Biochemist: The target is a transcription regulator PadR N-terminal domain-containing protein from unclassified Candidatus Bathyarchaeota.

Target sequence: MPKPQGSCGATKMKILAIISNNGDDGQESYGYDIWRTMKESFHIYLDDKDIGNVYHHLNDLCALNYVSRDDSVPDGRCFYNVTDEGRAVKTKYSQYVEILKSGK

Starting binder: NLLLRTLAELLDSASEDRRFSALYRFFRANGMSPGRARRIARRLARALRGLSPRERRFVVRHFVVMMDDVFDDD

Predicted complex (target, then binder):
């Protein structure tokens, strides 16, 4: 059953986990890199056409205030950070962080 | 158990078509529409073709978690 629009399901939790894990490593989380990590660690069946779905989820996460977008980089790319509100649901995404760390 | 049979096919089969068929049956049995099941099963069966044995074991080990958003859609 699909959830209501804007709800916070497994895909959004995987994205939070990626951003959180990158932050643990001192790395910026750009949208393309988030998509690549989604593909490599969770959804090996994604292709280039699916990148728009990742940006849709990022926009939703920003609207929920779980993620903040930073556009200060002059090359036109945005990077993303987990907010305090996003970290408050860490128990929902911690299993995905474990998968990300075990794949390294 | 359909899940265990699916995982065995992912590990043991050399054939993309056999992997596709096992995945398609699994997704359909779990309520996925025919069109979506076909697309995702084909993409995944294709993606597994290029994986090393270690990479394939990683996918199988984490299959249920990796696939949870296919059934728990946002």
């Amino acid at each position: 059953m699909p959830k209501p629009q804007g709800s916070c399901g497994a895909t959004k939790m995987k994205i939070l986990a990626i951003i959180s894990n990158n932050g643990d490593d001192g790395q910026e989380s750009y949208g393309y890199d988030i998509w690549r990590t989604m593909k490599e660690s969770f959804h090996i069946y994604l292709d280039d056409k699916d990148i728009g779905n990742v940006y849709h989820h990022l926009n939703d996460l920003c609207a929920l205030n779980y993620v903040s977008r930073d556009d200060s980089v002059p090359d036109g790319r945005c990077f993303y950070n987990v907010t305090d509100e996003g970290r408050a649901v860490k128990t929902k995404y911690s299993q995905y962080v474990e998968i990300l760390k075990s794949g390294k | 158990n359909l899940l265990l049979r699916t995982l065995a096919e992912l590990l043991d089969s050399a054939s993309e078509d056999r992997r596709f068929s096992a995945l398609y049956r699994f997704f359909r049995a779990n309520g996925m529409s025919p069109g979506r099941a076909r697309r995702i099963a084909r993409r995944l069966a294709r993606a597994l073709r290029g994986l090393s044995p270690r990479e394939r074991r990683f996918v199988v080990r984490h299959f249920v978690v990796m696939m949870d958003d296919v059934f728990d859609d946002d």

All structures here are generated by a model, and their effects on binding are predicted, not measured. What does V59Y do?

Structural biologist: The binder's Val59, in helix 4, touches the target's Ile44. With tyrosine, the design is far more likely to bind, by the model, and becomes the running best. Tyr59 keeps that contact and hydrogen-bonds to the backbone of the target's Phe42, probably anchoring a greasy contact with a directional one.

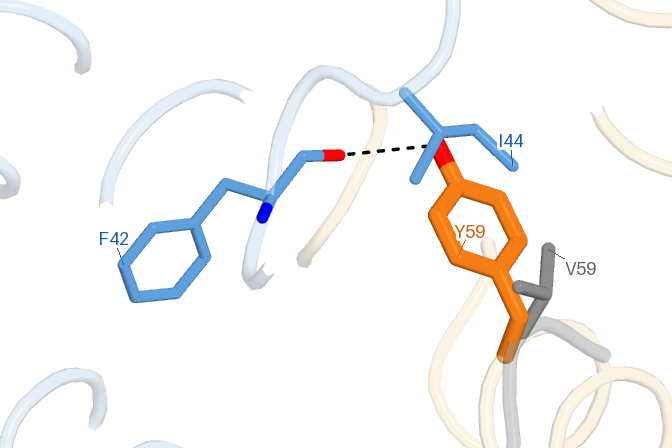
V59Y beside the target's Phe42 and Ile44, with the old side chain gray, the new one orange and target residues blue. The close-ups each come from a single predicted structure, whose polar contacts are dashed; the discussion ignores those that don't recur across predictions.

Biochemist: And F58H, next door?

Structural biologist: Phe58 rests against the target's Ile99, Ser102 and Gly103. The predicted chance of binding hardly moves, so phenylalanine stays. Histidine loses Ile99 but still covers the other two, suggesting that another flat ring can serve here.

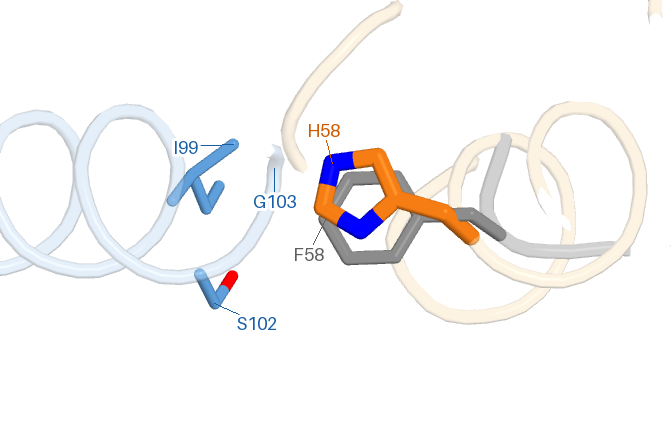
F58H with the target's Ile99, Ser102 and Gly103.

Biochemist: What about R43M, in helix 3?

Structural biologist: The binder's Arg43 lies against the target's Tyr45 and forms salt bridges with its Asp47 and Asp50, though its Lys49 is close. The model finds this design less likely to bind. Methionine keeps the Tyr45 contact, but losing the salt bridges apparently outweighs any relief from the lysine's charge.

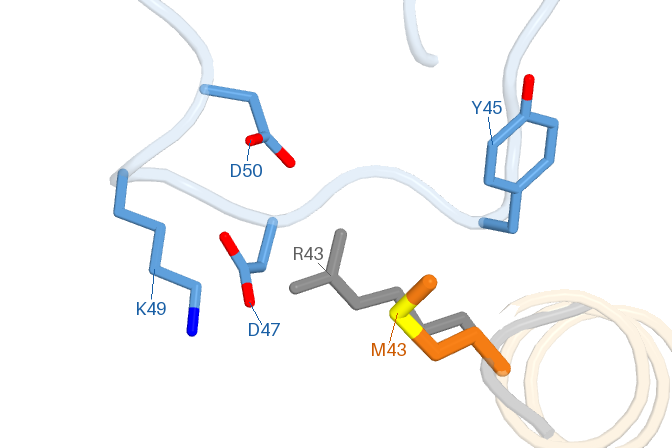
R43M with the target's Tyr45, Asp47, Lys49 and Asp50.

Biochemist: How does F58G fare?

Structural biologist: It removes the ring lying over the target's Ile99, Ser102 and Gly103. Binding becomes far less likely, by the model, and no reliable arrangement emerges. Glycine probably leaves that surface uncovered and may loosen helix 4.

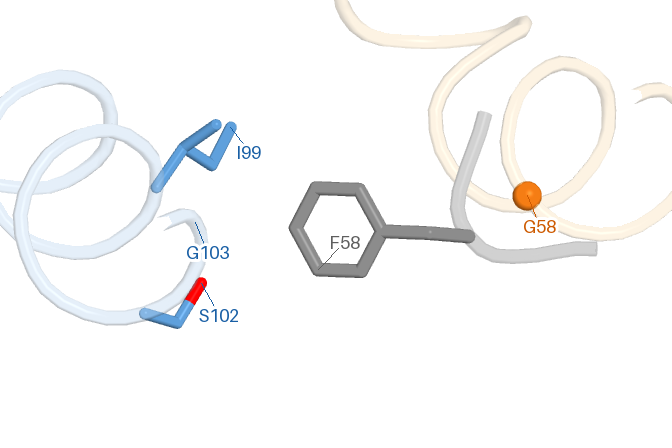
F58G with the target's Ile99, Ser102 and Gly103.

Biochemist: And D68E, in the binder's tail?

Structural biologist: Asp68 touches the target's Ala10, pairs with its Lys14 and hydrogen-bonds to its Tyr96. The model rates the design more likely to bind, making it the running best. Glu68 keeps the Ala10 contact and Tyr96 bond but loses the salt bridge. Its extra length may let the tail settle better, since the neighboring Asp69 gains a bond to the backbone of the target's Thr11.

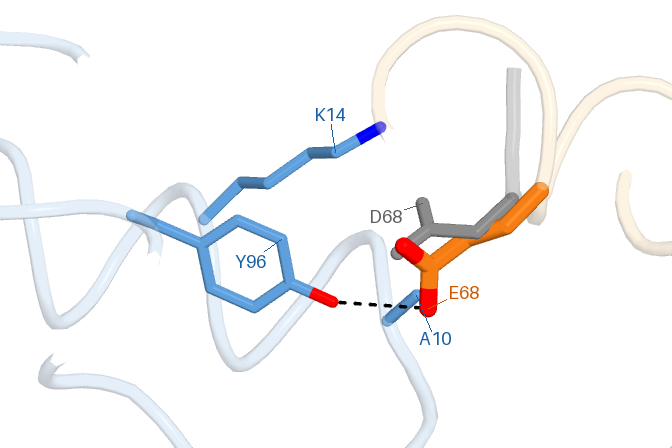
D68E with the target's Ala10, Lys14 and Tyr96.

Biochemist: What happens with L51W?

Structural biologist: Leu51, in the loop after helix 3, only grazes the target's Ile44. This design is far less likely to bind, by the model. Tryptophan reaches Ile44, but the binder's Leu48 loses touch with it and Tyr59 loses its hydrogen bond. The bulky ring seems to displace useful neighbors.

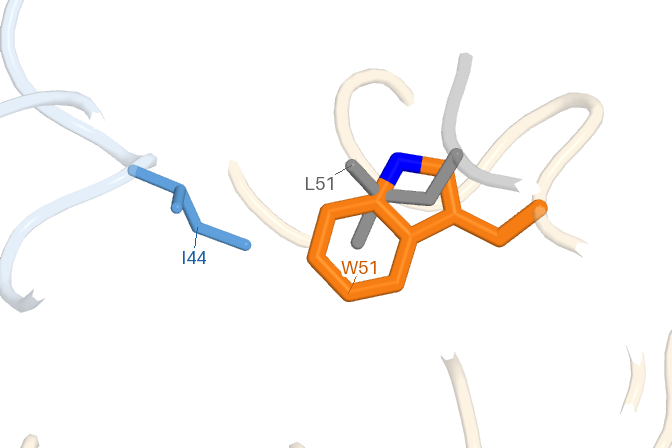
L51W with the target's Ile44.

Biochemist: And V65T?

Structural biologist: Val65, in helix 4, sits against the target's Tyr96 and Ile99, and its backbone bonds to the target's Lys14. The model makes binding less likely, so valine stays. The similarly shaped threonine keeps the side-chain contacts, but the backbone bond disappears, which may explain the drop.

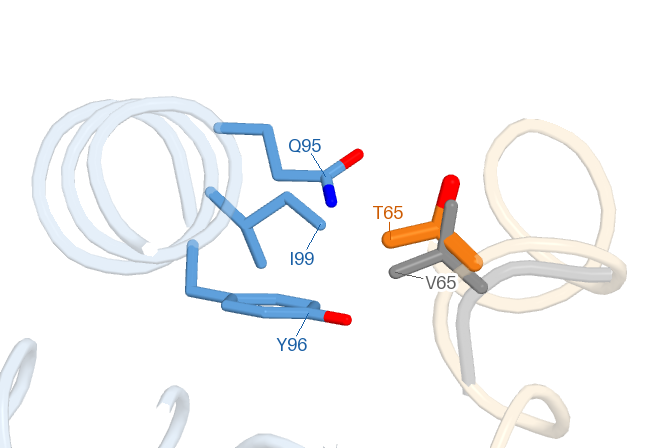
V65T with the target's Gln95, Tyr96 and Ile99.

Biochemist: What does L44M give?

Structural biologist: The binder's Leu44, in helix 3, meets the target's Ile44. By the model, the design is far less likely to bind. It cannot be placed with confidence, so there are no contacts to explain why such a mild replacement costs so much.

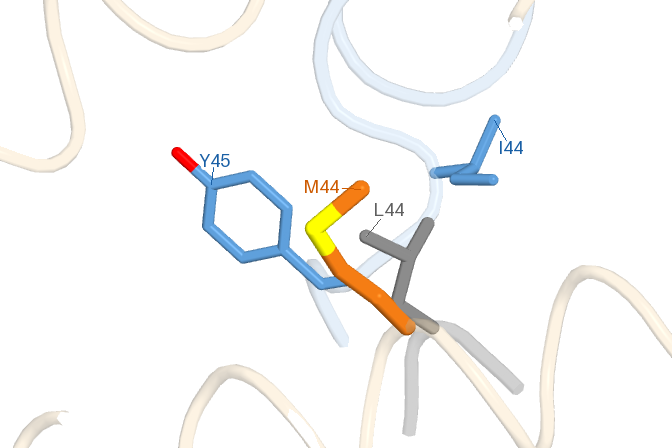
L44M with the target's Ile44 and Tyr45.

Biochemist: And H62F?

Structural biologist: His62, in helix 4, touches the target's Ile99. The predicted likelihood of binding falls sharply. Phenylalanine still touches Ile99 and nothing is visibly lost, so the contacts leave this result unexplained.

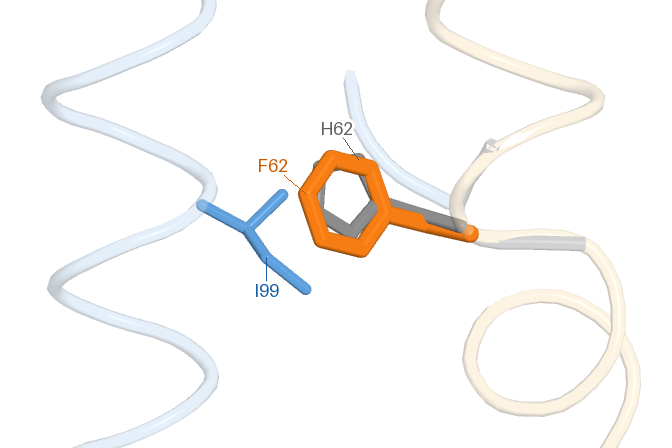
H62F with the target's Ile99.

Biochemist: What about Y59F?

Structural biologist: Tyr59 leans on the target's Ile44 and bonds to the backbone of its Phe42. The design comes out less likely to bind in the model. Phenylalanine keeps the Ile44 contact but cannot make the bond, which points to the hydroxyl as part of tyrosine's advantage.

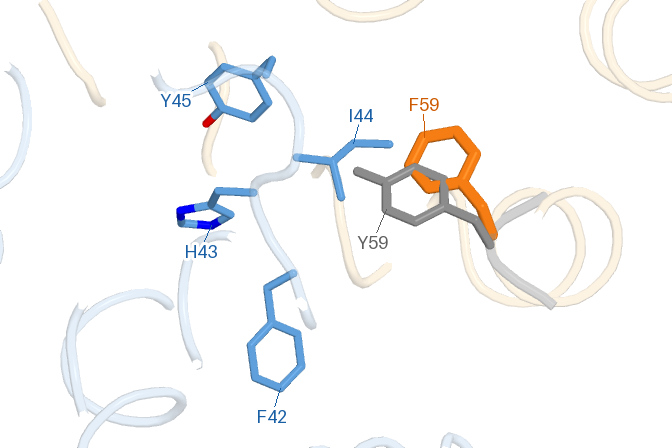
Y59F with the target's Phe42, His43, Ile44 and Tyr45.

Biochemist: And M66W?

Structural biologist: Met66, at the end of helix 4, nestles against the target's Ser41 and Phe42, with a backbone bond to its Lys14. Tryptophan makes the design far less likely to bind, by the model, with no dependable placement. A broad, rigid ring probably cannot fit where the flexible methionine does.

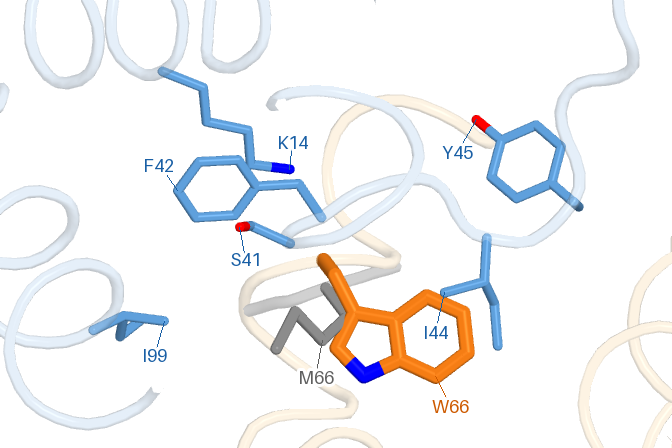
M66W with the target's Lys14, Ser41, Phe42 and Ile99.

Biochemist: How does Y59L compare?

Structural biologist: It replaces the tyrosine that links the target's Ile44 and Phe42. The model finds binding far less likely and settles on no trustworthy complex. Leucine lacks both ring and hydroxyl, but so did the starting valine, so its particular branching may also fit poorly.

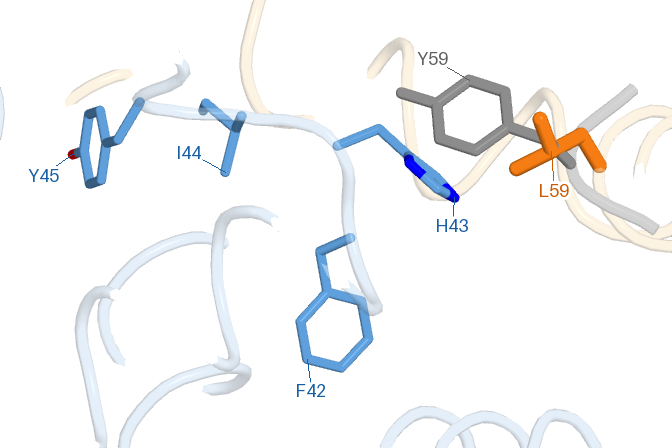
Y59L with the target's Phe42, His43, Ile44 and Tyr45.

Biochemist: And R43W?

Structural biologist: The binder's Arg43 spans the target's Tyr45, Asp47 and Asp50. This design is much less likely to bind, by the model, and its position is uncertain. Tryptophan presumably gives up the charge pairing, as methionine did, while adding awkward bulk.

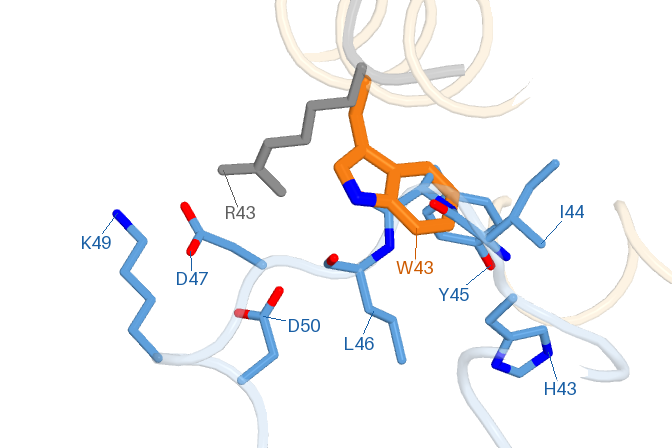
R43W laid onto the earlier design's pose, with the target's Tyr45, Asp47 and Asp50.

Biochemist: What does D69G do?

Structural biologist: Asp69, in the tail, touches the target's Ala10, hydrogen-bonds to its Thr11 and His43, and forms a salt bridge with its Lys14. The model judges the design far more likely to bind, and it becomes the running best. Glycine itself makes little contact, but the backbones of the binder's Met66 and Glu68 now bond to His43, and that of Glu68 also to Lys14. Glycine's small size and flexibility probably let the chain draw closer.

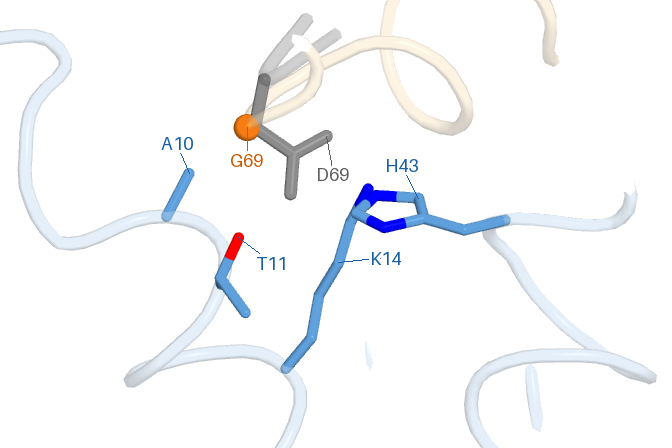
D69G with the target's Ala10, Thr11, Lys14 and His43.

Biochemist: And L44K?

Structural biologist: The binder's Leu44 makes a nonpolar contact with the target's Ile44. With lysine, binding is far less likely, by the model, and no credible complex forms. A charge is probably costly to bury against that greasy side chain.

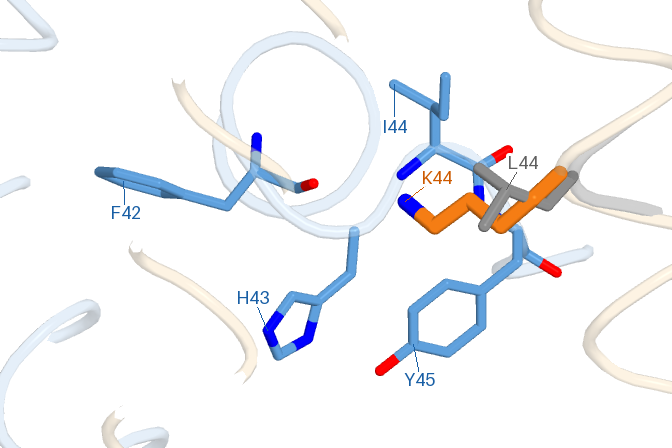
L44K laid onto the earlier design's pose, with the target's Phe42, His43, Ile44 and Tyr45.

Biochemist: What about A47V?

Structural biologist: The binder's Ala47, in helix 3, also faces the target's Ile44. The model puts this design down as less likely to bind. Valine keeps the contact, so the cause is not evident, though it may crowd the site or suit the helix less well.

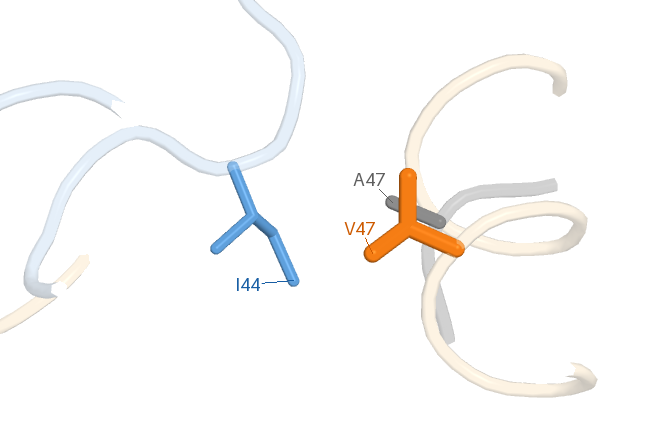
A47V with the target's Ile44.

Biochemist: And R43Y?

Structural biologist: In the running best, Arg43 touches the target's Tyr45 and pairs with its Asp50. Predicted binding becomes far less likely. Tyrosine touches the target's Tyr45 and Asp47 but makes no salt bridge, again suggesting that contact alone cannot replace the positive charge.

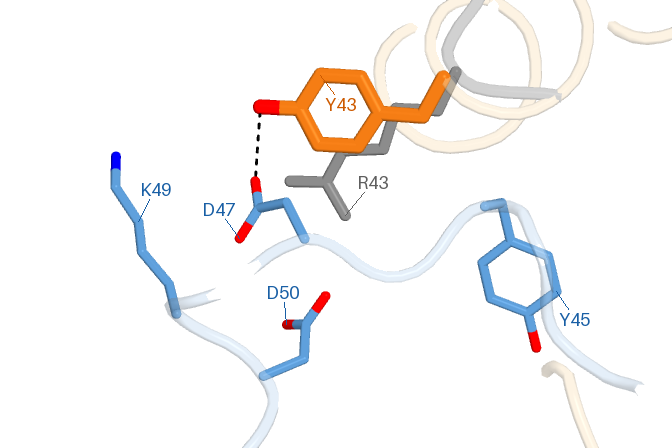
R43Y with the target's Tyr45, Asp47, Lys49 and Asp50.

Biochemist: What does V65T do now that Gly69 is present?

Structural biologist: Val65 still meets the target's Tyr96 and Ile99 and bonds through its backbone to the target's Lys14. The design is about as likely to bind as the running best, by the model, so valine remains. This time threonine keeps all those contacts, which fits the idea that the lost bond caused the earlier drop.

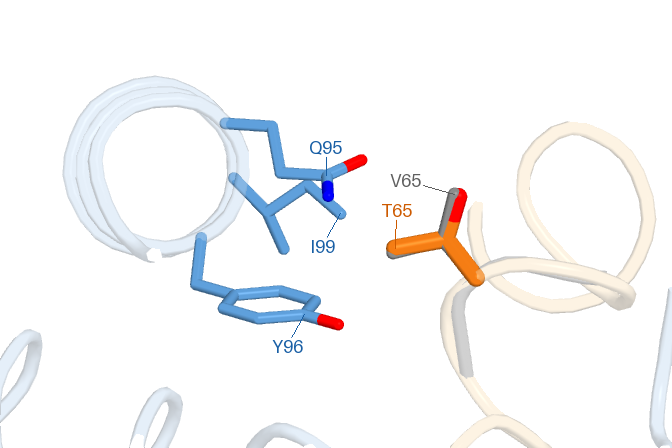
V65T with the target's Gln95, Tyr96 and Ile99.

Biochemist: And L44M on this background?

Structural biologist: The binder's Leu44 still sits against the target's Ile44. The model sees essentially no change in the likelihood of binding, and leucine stays. Methionine touches the target's Ile44 and Tyr45, and the binder's Arg43 gains a bond to the Tyr45 backbone. Perhaps the rearranged tail makes the interface more forgiving than before.

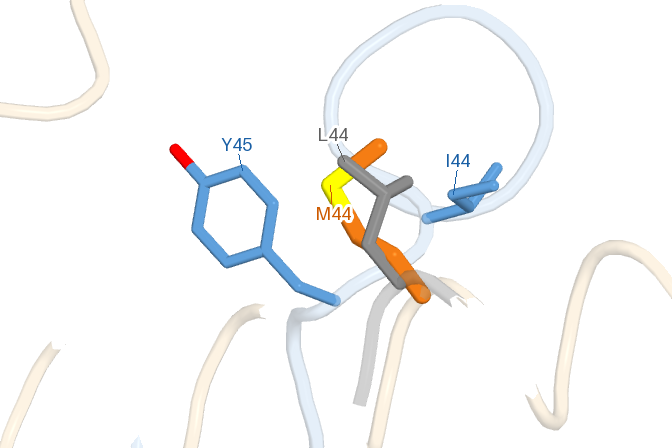
L44M with the target's Ile44 and Tyr45.

Biochemist: Which design is best overall?

Structural biologist: The one carrying V59Y+D68E+D69G, which by the model is far more likely to bind than the start.

Final binder: NLLLRTLAELLDSASEDRRFSALYRFFRANGMSPGRARRIARRLARALRGLSPRERRFYVRHFVVMMEGVFDDD

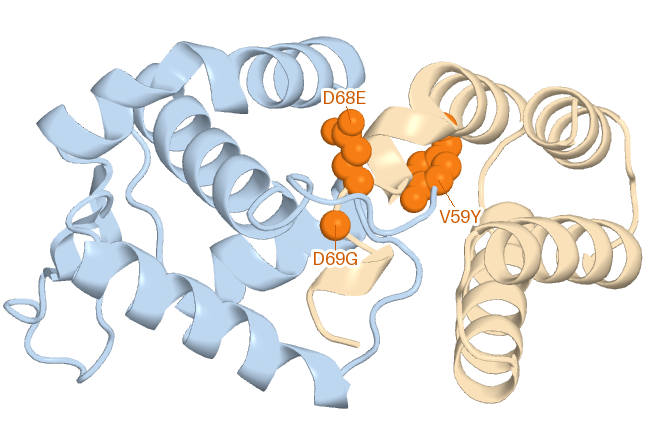
The final complex, with the target pale blue, the binder pale orange and side chains that differ from the start as orange spheres.

Biochemist: So what does this target want from a binder?

Structural biologist: The predictions favor a close nonpolar fit around the target's Phe42, Ile44 and Tyr45, supplied by the binder's Ile40, Leu44, Ala47, Leu48, Met66, Met67 and Val70. They favor tyrosine at binder position 59, reaching the Phe42 backbone, and arginine at 43, pairing with the target's Asp50.

Along the target helix bearing Tyr96 and Ile99, they favor a ring at binder position 58, histidine at 62, and valine at 65, where threonine is tolerated only in the Gly69 design. In the tail, Glu68 bonds to the target's Tyr96, while Gly69 seems to let the backbone reach its Lys14 and His43.

The predictions argue against extra bulk at binder positions 47, 51 and 66, glycine at 58, phenylalanine at 62, lysine at 44, and giving up either the charge at 43 or the hydroxyl at 59.